Scientist: The target is the molybdopterin synthase sulfur carrier subunit from an unclassified Nitrososphaerota: MTLKVRTFAILREIVGKGQMTLELPRQNEGTTVADLRRRILELYPEIPARKIPFGIAVNAKIVDDKSIINDFDEIALLPPISGG

The starting design is a 93-residue minibinder: MTEKEKRIFEYLLEQVEKLQGLSEEEAREELRELIRELGEFIEENGSNDELDRAYIMLIVIANGAPDLLGYIPAEELKDQINVLIKFLKKVLQ

Predicted starting complex, target first:
């Protein structure tokens, strides 16, 4: 499964770019936003180490971790507003 | 800011001000179109802190979600749109 992931603010700094392509294994019951979140935290251990929270939008829709994702969905990682 | 950035912020302000006269459903549909258009601009031209903030604010407002991210400290759609208008005007100042 191939996803286009947009990053912003602190997440763009950690990832090193504002957009990336991310590969996920397909699941028989459907690949979820939780699977995506887990993969991001594995790839970028600084995120959990610094306790940086973020929301996830799929095709501009804010979703929960149970939501199903599909090939070529556009993902936005939504960090909290920075204090400056 | 670049001239292209100024023009996209002017465009966003113009479009967002028009939302005040629309129904809630129509306004959310227009917000989703603006998200797509701004996403294309960022993809072609790169981003910055102001473009990032505008993009995320558009998503939050379009979704009507509680402001868990801190971008839109308002509950009603019309008030949320006004927060975005105020931000865009400040950027263009």
């Amino acid at each position: 499964m191939t996803l286009k992931v947009r990053t912003f603010a602190i997440l763009r700094e950690i990832v090193g770019k504002g957009q990336m392509t991310l590969e996920l294994p397909r699941q028989n019951e459907g690949t979820t936003v939780a699977d995506l979140r887990r993969r991001i935290l594995e790839l970028y251990p600084e995120i959990p180490a610094r306790k940086i929270p973020f929301g996830i939008a799929v095709n501009a829709k804010i979703v929960d971790d149970k939501s199903i994702i599909n090939d070529f969905d556009e993902i936005a990682l939504l960090p909290p507003i920075s204090g400056g | 800011m670049t001239e292209k950035e100024k023009r996209i912020f002017e465009y966003l302000l113009e479009q967002v001000e028009k939302l005040q006269g629309l129904s809630e459903e129509e306004a959310r549909e227009e917000l989703r179109e603006l998200i797509r258009e701004l996403g294309e601009f960022i993809e072609e031209n790169g981003s910055n802190d102001e473009l990032d903030r505008a993009y995320i604010m558009l998503i939050v407002i379009a979704n009507g979600a509680p402001d868990l991210l801190g971008y839109i400290p308002a509950e009603e759609l019309k008030d949320q749109i006004n927060v975005l208008i105020k931000f865009l005007k400040k950027v263009l100042q």

How does it sit on the target?

Colleague: Every structure here, like every gain, loss or lack of change in binding, is a computed estimate rather than a measurement. On the binder's second helix, Ile35 touches target Ala60, the Gly39 backbone hydrogen-bonds to target Arg6, and Glu43 forms salt bridges with target Lys4 and Arg6.

On the third helix, Asp52 meets target Phe8, Ala9 and Arg12, while Tyr55 and Ile56 also lean against that phenylalanine. Ile59 rests against target Ala57, Ile62 and Leu78, and Asn63 hydrogen-bonds to the backbone of target Ala60 and Ile62. In the following loop, Leu69 and Tyr71 lie along the target's stretch from Leu78 to Ile81.

Scientist: What happens with Asp49Glu/Asp52Asn in the binder?

Colleague: The pair is predicted to impair binding relative to the start, our reference until a candidate beats it. Asn52 still touches target Phe8 but loses the salt bridge to target Arg12 and the hydrogen bond to the Ala9 backbone. Glu49 gives up only a faint contact with that arginine. The missing charge at 52 is the likelier cause, though the swaps aren't separated.

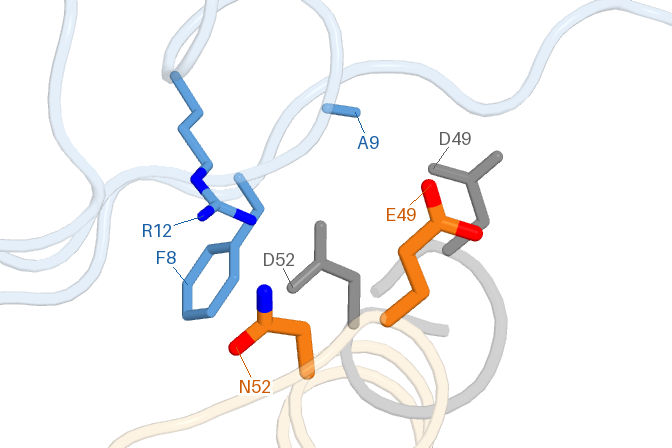
Asp49Glu/Asp52Asn near target Phe8, Ala9 and Arg12, with old side chains gray, new ones orange and target residues blue. These views use one predicted model apiece and draw its polar contacts as dashes; the description keeps to bonds found in a majority of the models.

Scientist: And Ile59Trp/Gly70Leu?

Colleague: This candidate is far less likely to bind, by the model. Ile59 sits against target Ala57, Ile62 and Leu78, and Gly70 grazes target Ile81, but the altered binder cannot be placed reliably. Tryptophan may be too bulky for that patch, or the loop may need glycine's flexibility.

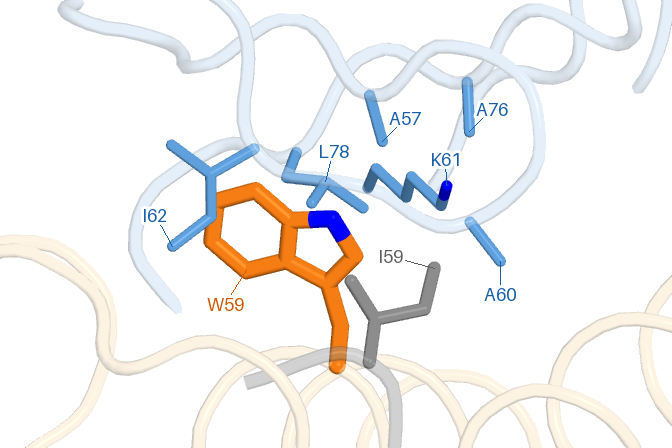
Ile59Trp with target Ala57, Ala60, Lys61, Ile62, Ala76 and Leu78.

Scientist: How does Ile35Met/Asp52Glu fare?

Colleague: It is predicted to impair binding severely. Yet Met35 still touches target Ala60, and Glu52 keeps the aspartate's contacts. Binder Asp49 even gains a salt bridge to target Arg12, while Ile59 loses target Ala57. These small shifts don't explain so large a drop.

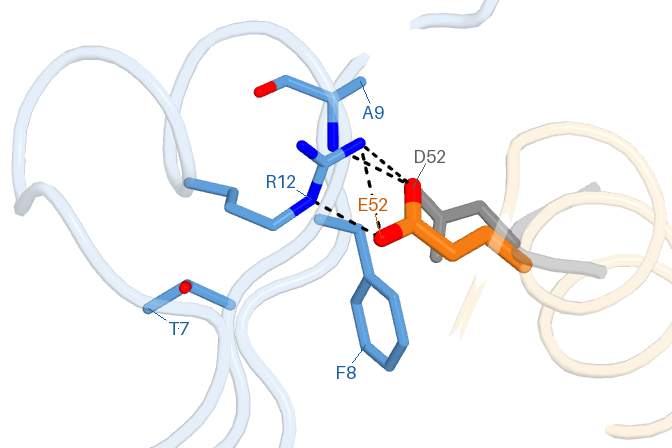
Asp52Glu beside target Thr7, Phe8, Ala9 and Arg12.

Scientist: What about Ala65Val/Tyr71Leu, in the loop?

Colleague: By the model, binding becomes less likely. Leu71 keeps contact with target Ile81 but loses target Pro80 and the hydrogen bond to the Pro79 backbone. Binder Leu69 also loses its backbone bond to target Ile81. Val65 only brushes target Ile62, and a new contact between Ile56 and target Ile81 apparently doesn't compensate.

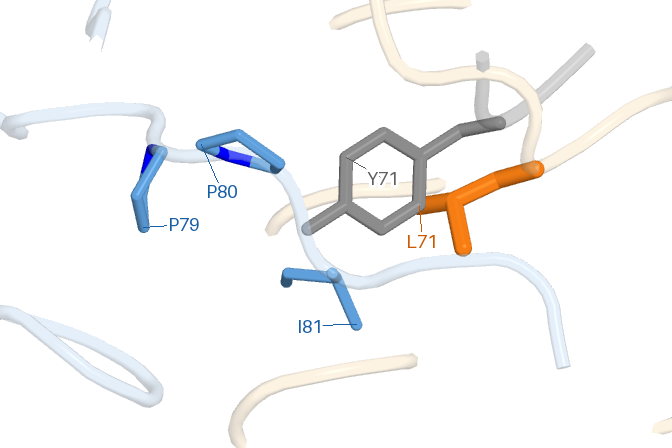
Tyr71Leu alongside target Pro79, Pro80 and Ile81.

Scientist: What does Glu43Trp/Asn63Glu do?

Colleague: The prediction is impaired binding. Trp43 lies against target Lys4 and Gln19, with a backbone hydrogen bond to the latter, but the salt bridges are gone. Glu63 stays against target Lys61 and Ile62 without asparagine's backbone bonds; a carboxylate cannot donate hydrogen bonds as an amide does. Either loss could matter, as could Leu69's lost bond to target Ile81.

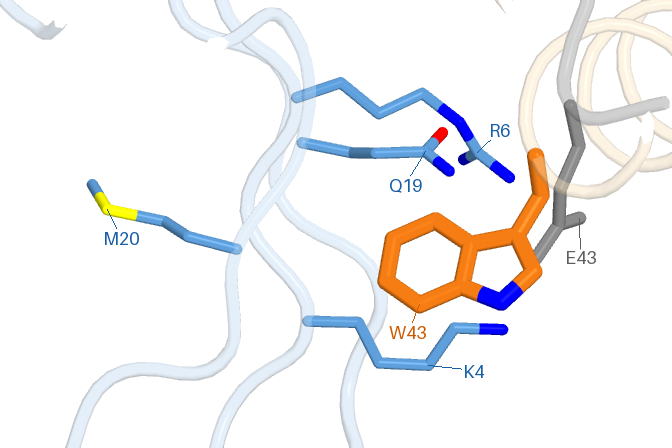
Glu43Trp near target Lys4, Arg6, Gln19 and Met20.

Scientist: And Asp49Ser/Tyr71Phe?

Colleague: The model rates it less likely to bind. Ser49 has no lasting contact. Phe71, lacking tyrosine's hydroxyl, loses the bond to target Pro79 and only skims Ile81, while binder Leu69 loses its hold on target Leu78 and Ile81. Together with the leucine result, this suggests the hydroxyl helps anchor the loop, though neither candidate isolates it.

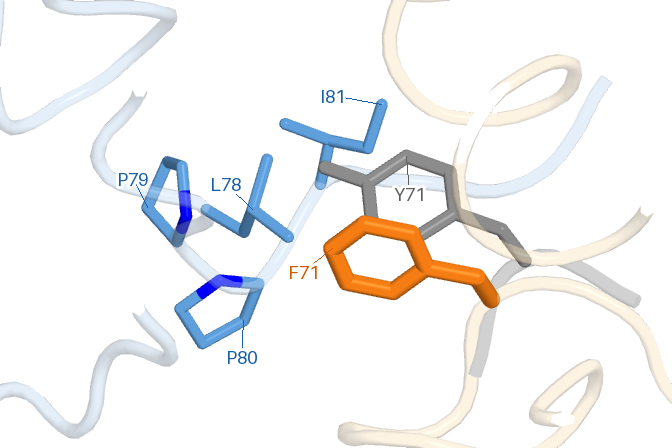
Tyr71Phe with target Leu78, Pro79, Pro80 and Ile81.

Scientist: How about Arg32Tyr/Ile59Val?

Colleague: This pair is predicted to improve binding and becomes the reference. Arg32 has no stable partner on the target, whereas Tyr32 lies against target Ala60 and Lys61. The smaller Val59 keeps only target Ile62. Elsewhere, binder Arg53 reaches target Ile81, while Ile35 and Leu69 lose contacts. An aromatic ring suits alanine's methyl and lysine's hydrocarbon stem, so Tyr32 may drive the gain, but valine could also ease the fit.

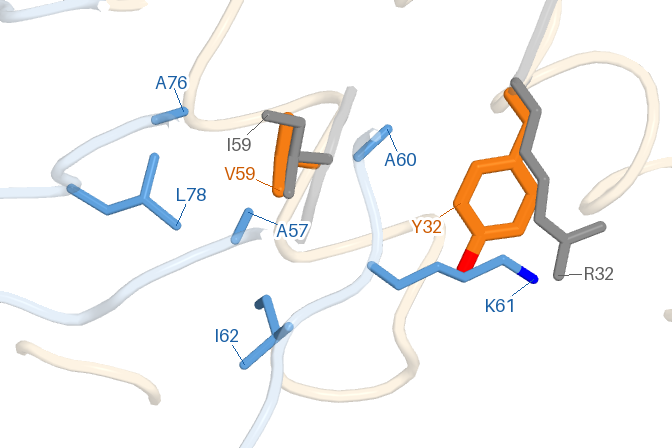
Arg32Tyr/Ile59Val with target Ala57, Ala60, Lys61, Ile62, Ala76 and Leu78.

Scientist: From there, what comes of Glu43Tyr/Asn63Val?

Colleague: Binding is much less likely, by the model, and no dependable arrangement of the complex emerges. Tyrosine cannot make the salt bridges to target Lys4 and Arg6, nor can valine's side chain hydrogen-bond to target Ala60 and Ile62. Removing both polar attachments at once is a plausible cause.

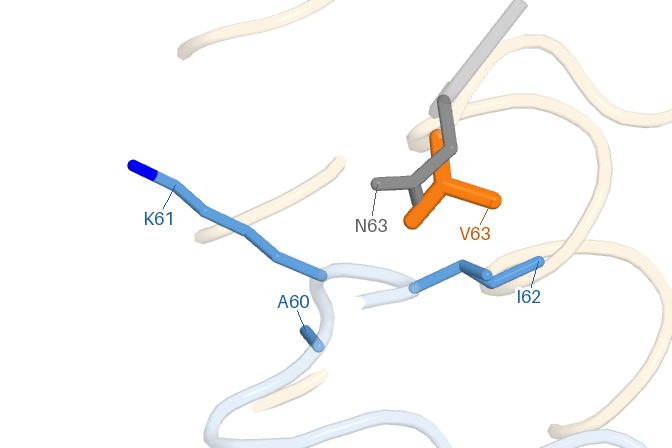
Asn63Val beside target Ala60, Lys61 and Ile62.

Scientist: And Glu43Asp alone?

Colleague: It makes the design more likely to bind, by the model, and is carried forward. Asp43 keeps the salt bridges to target Lys4 and Arg6, and binder Ile35 regains target Ala60. The credit belongs to this swap. Perhaps holding the same charge on a shorter side chain lets the helix settle better.

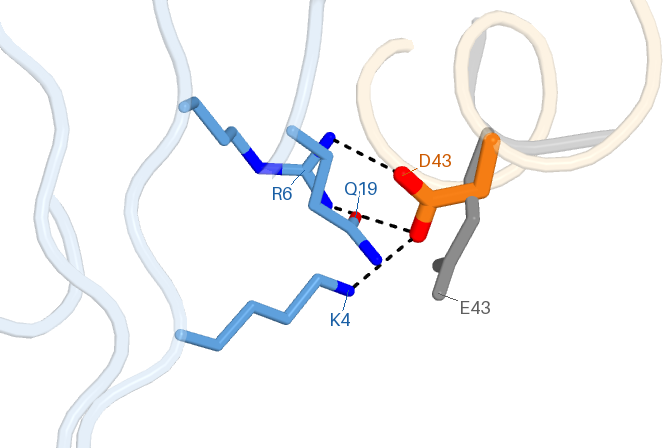
Glu43Asp near target Lys4, Arg6 and Gln19.

Scientist: What about Gly39Trp/Asp52Phe?

Colleague: They are predicted to impair binding sharply. Trp39 reaches target Arg6, Glu74 and Ile75 and hydrogen-bonds to that glutamate, but the backbone bond to the arginine disappears. Phe52 keeps target Phe8 while losing Ala9 and Arg12. Neighboring contacts rearrange too. Added bulk seems a poor substitute for those polar bonds.

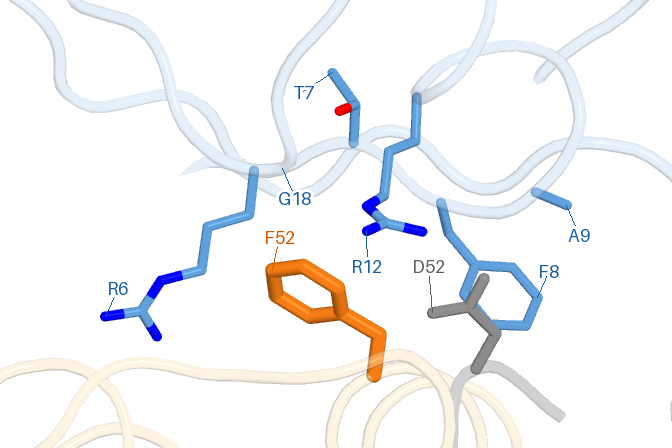
Asp52Phe with target Arg6, Thr7, Phe8, Ala9, Arg12 and Gly18.

Scientist: How does Asp49Tyr/Leu68Phe do?

Colleague: The model predicts improved binding, so both swaps join the reference. Where Asp49 only grazes target Arg12, Tyr49 hydrogen-bonds to the backbone of target Ser82. Phe68 keeps leucine's contact with target Ile62 and extends to Gly55 and Leu78, its broad ring covering more of that nonpolar patch. Either or both could be responsible.

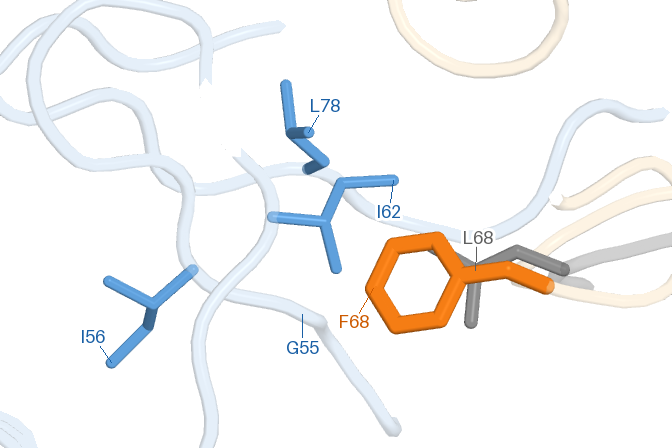
Leu68Phe beside target Gly55, Ile56, Ile62 and Leu78.

Scientist: And Tyr32Gln/Ile56Leu?

Colleague: That candidate is less likely to bind, by the model. Gln32 trades the ring's contact with target Ala60 and Lys61 for a hydrogen bond to the alanine's backbone. Leu56 adds target Phe8 and Leu78 to its Ile81 contact, but binder Phe68 loses target Ile62. The lost aromatic contacts may outweigh the additions.

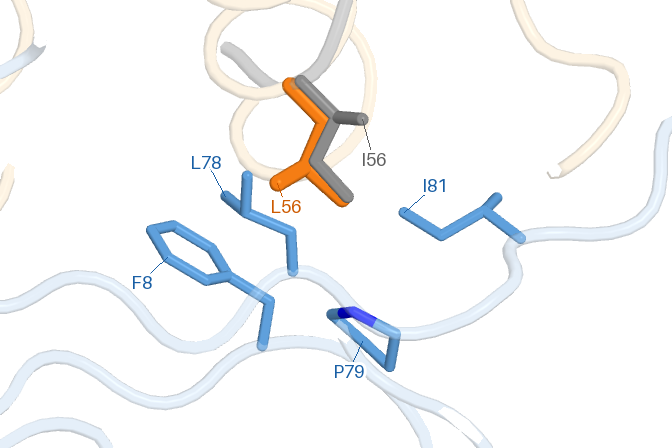
Ile56Leu with target Phe8, Leu78, Pro79 and Ile81.

Scientist: What happens with Asp43Asn/Asp52Pro?

Colleague: Binding is predicted to be greatly impaired. In the current reference, Asp43 forms a salt bridge with target Arg6 and a hydrogen bond with Gln19; Asn43 offers only a hydrogen bond to the arginine. Pro52 retains just target Phe8 and may disturb its own helix. Binder Ser47 picks up target Phe8 and Arg12, while Tyr49 loses its bond. Removing the charges facing both arginines is probably costly.

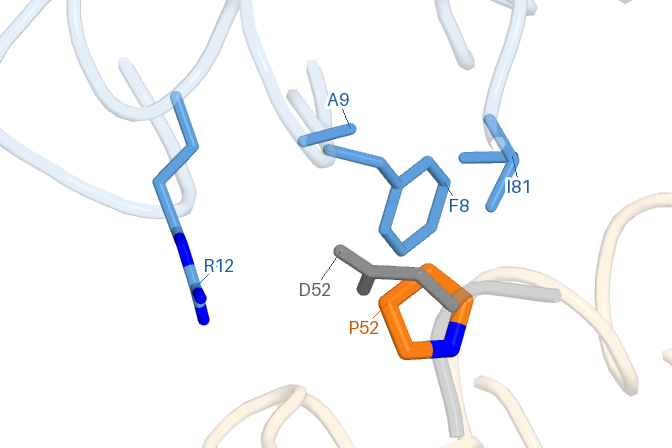
Asp52Pro near target Phe8, Ala9, Arg12 and Ile81.

Scientist: How about Tyr55Phe/Asn63Ser?

Colleague: By the model, this one is more likely to bind, and it takes over as the reference. Phe55 touches target Phe8 just as tyrosine does. Ser63 keeps the contact and backbone bond with target Ile62 but gives up Ala60 and Lys61, and binder Tyr32 also leaves that lysine. The contacts don't explain the gain, though a smaller polar residue might fit more comfortably.

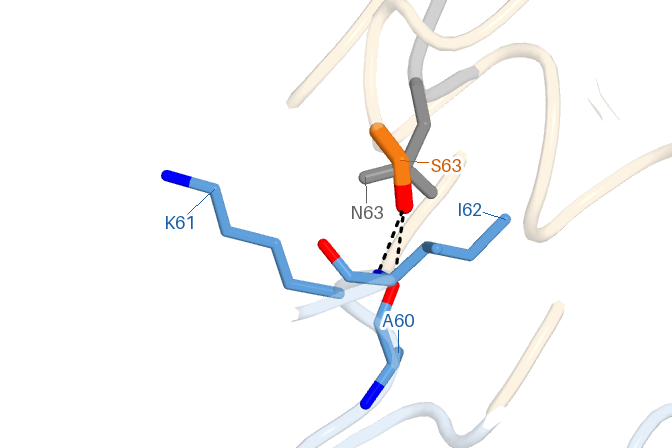
Asn63Ser beside target Ala60, Lys61 and Ile62.

Scientist: What does Glu30Gln do?

Colleague: It is predicted to impair binding. Neither residue holds a contact with the target, and the only shift is that binder Tyr49 gains contact with target Ser82. That leaves the result unexplained, although losing a negative charge could act at a distance.

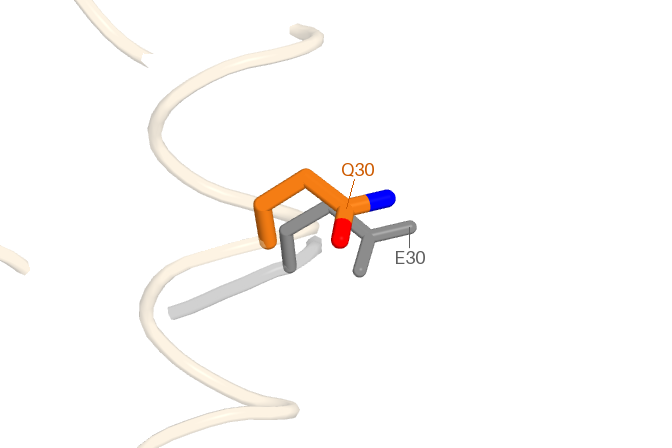
Glu30Gln, with no target residue close enough to draw.

Scientist: And Ser63Asn/Asp67Gly?

Colleague: The model makes binding less likely. Asn63 recovers the backbone bond to target Ala60 and contact with Lys61, while position 67 has no stable contact either way. Binder Tyr32 and Asp43 regain target Lys61 and Lys4, respectively, but Arg53 loses a bond to target Ile81 and Ile56 loses target Leu78. Glycine might loosen the loop, so asparagine can't take all the blame with certainty.

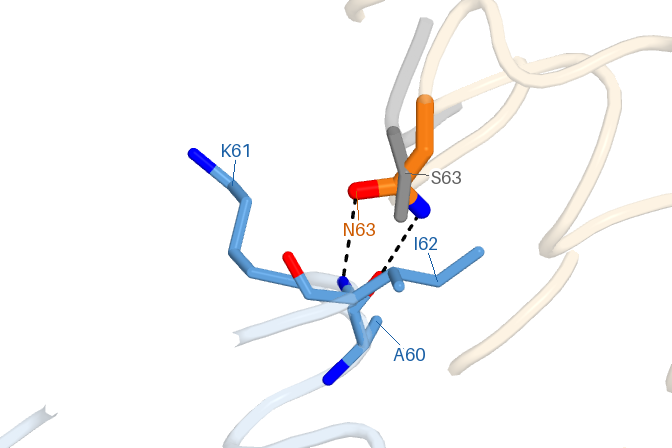
Ser63Asn near target Ala60, Lys61 and Ile62.

Scientist: What about Ile42Met/Ser63Asn?

Colleague: This pairing is also predicted to impair binding. Met42 reaches target Phe8, which isoleucine does not, and Asn63 again recovers target Ala60 and Lys61, so the contacts alone don't account for it. Both candidates restoring asparagine fall behind, which hints that serine suits this position, although each carries another swap.

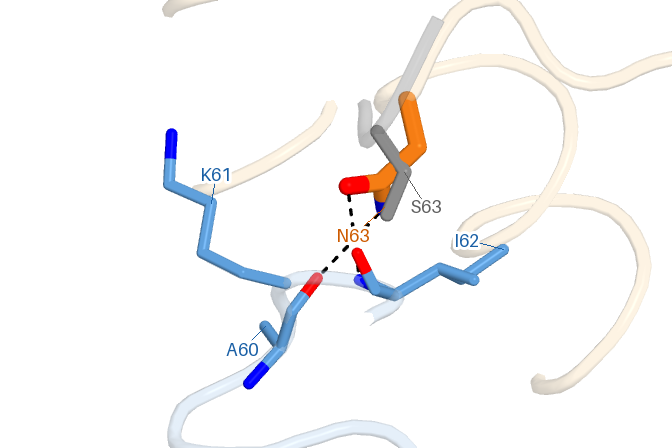
Ser63Asn with target Ala60, Lys61 and Ile62.

Scientist: And Glu33Lys?

Colleague: The design becomes less likely to bind, by the model. Position 33 makes no lasting target contact before or after, so the contacts offer no reason. Reversing the charge might affect the helix or the attraction to the target's basic residues.

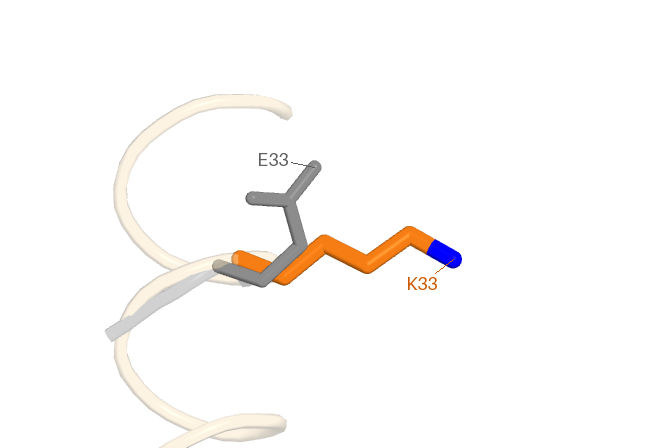
Glu33Lys, with no target residue near enough to show.

Scientist: Which design comes out best overall?

Colleague: The one carrying Arg32Tyr/Glu43Asp/Asp49Tyr/Tyr55Phe/Ile59Val/Asn63Ser/Leu68Phe. By the model, it is far more likely to bind than the start, and its interface is predicted with confidence. Its sequence is: MTEKEKRIFEYLLEQVEKLQGLSEEEAREELYELIRELGEFIDENGSNYELDRAFIMLVVIASGAPDFLGYIPAEELKDQINVLIKFLKKVLQ

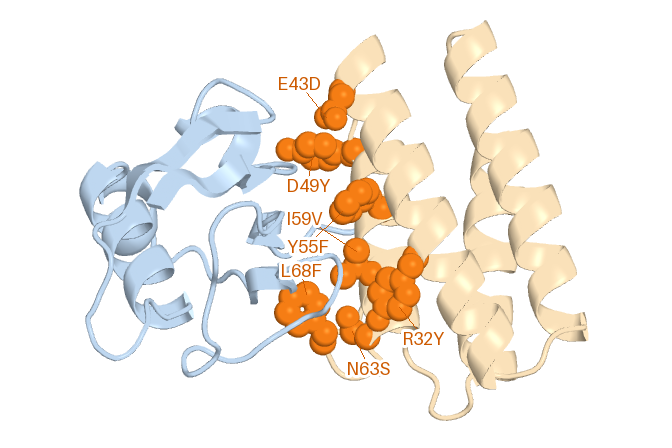
The final complex, with the target pale blue, the binder pale orange and side chains that differ from the start as orange spheres.

Scientist: So what does this target want from a binder?

Colleague: The predictions favor short acidic side chains facing its arginines. Binder Asp43 pairs with target Arg6 and bonds to Gln19, while binder Asp52 pairs with target Arg12 and bonds to the Ala9 backbone. Gly39 adds a backbone bond to target Arg6.

They also favor well-fitted nonpolar cover: Phe55 and Ile56 at target Phe8, compact Val59 at target Ile62, aromatic Phe68 across target Gly55, Ile62 and Leu78, and Tyr32 with Ile35 at target Ala60. Hydrogen bonds complete the interface. Small, polar Ser63 meets the backbone of target Ile62, Arg53 that of target Ile81, and Tyr71 that of target Pro79 and Ile81, with Leu69 against the neighboring prolines. In the final model, Tyr49 touches target Ala9 and bonds to target Glu13.

The predictions disfavor replacing Asp52 or Tyr71, neutralizing position 43, and putting tryptophan at 39 or 59, though all of those lessons come from paired swaps. Single swaps support aspartate over glutamate at 43, and keeping the binder's Glu30 and Glu33, even though neither holds a contact with the target.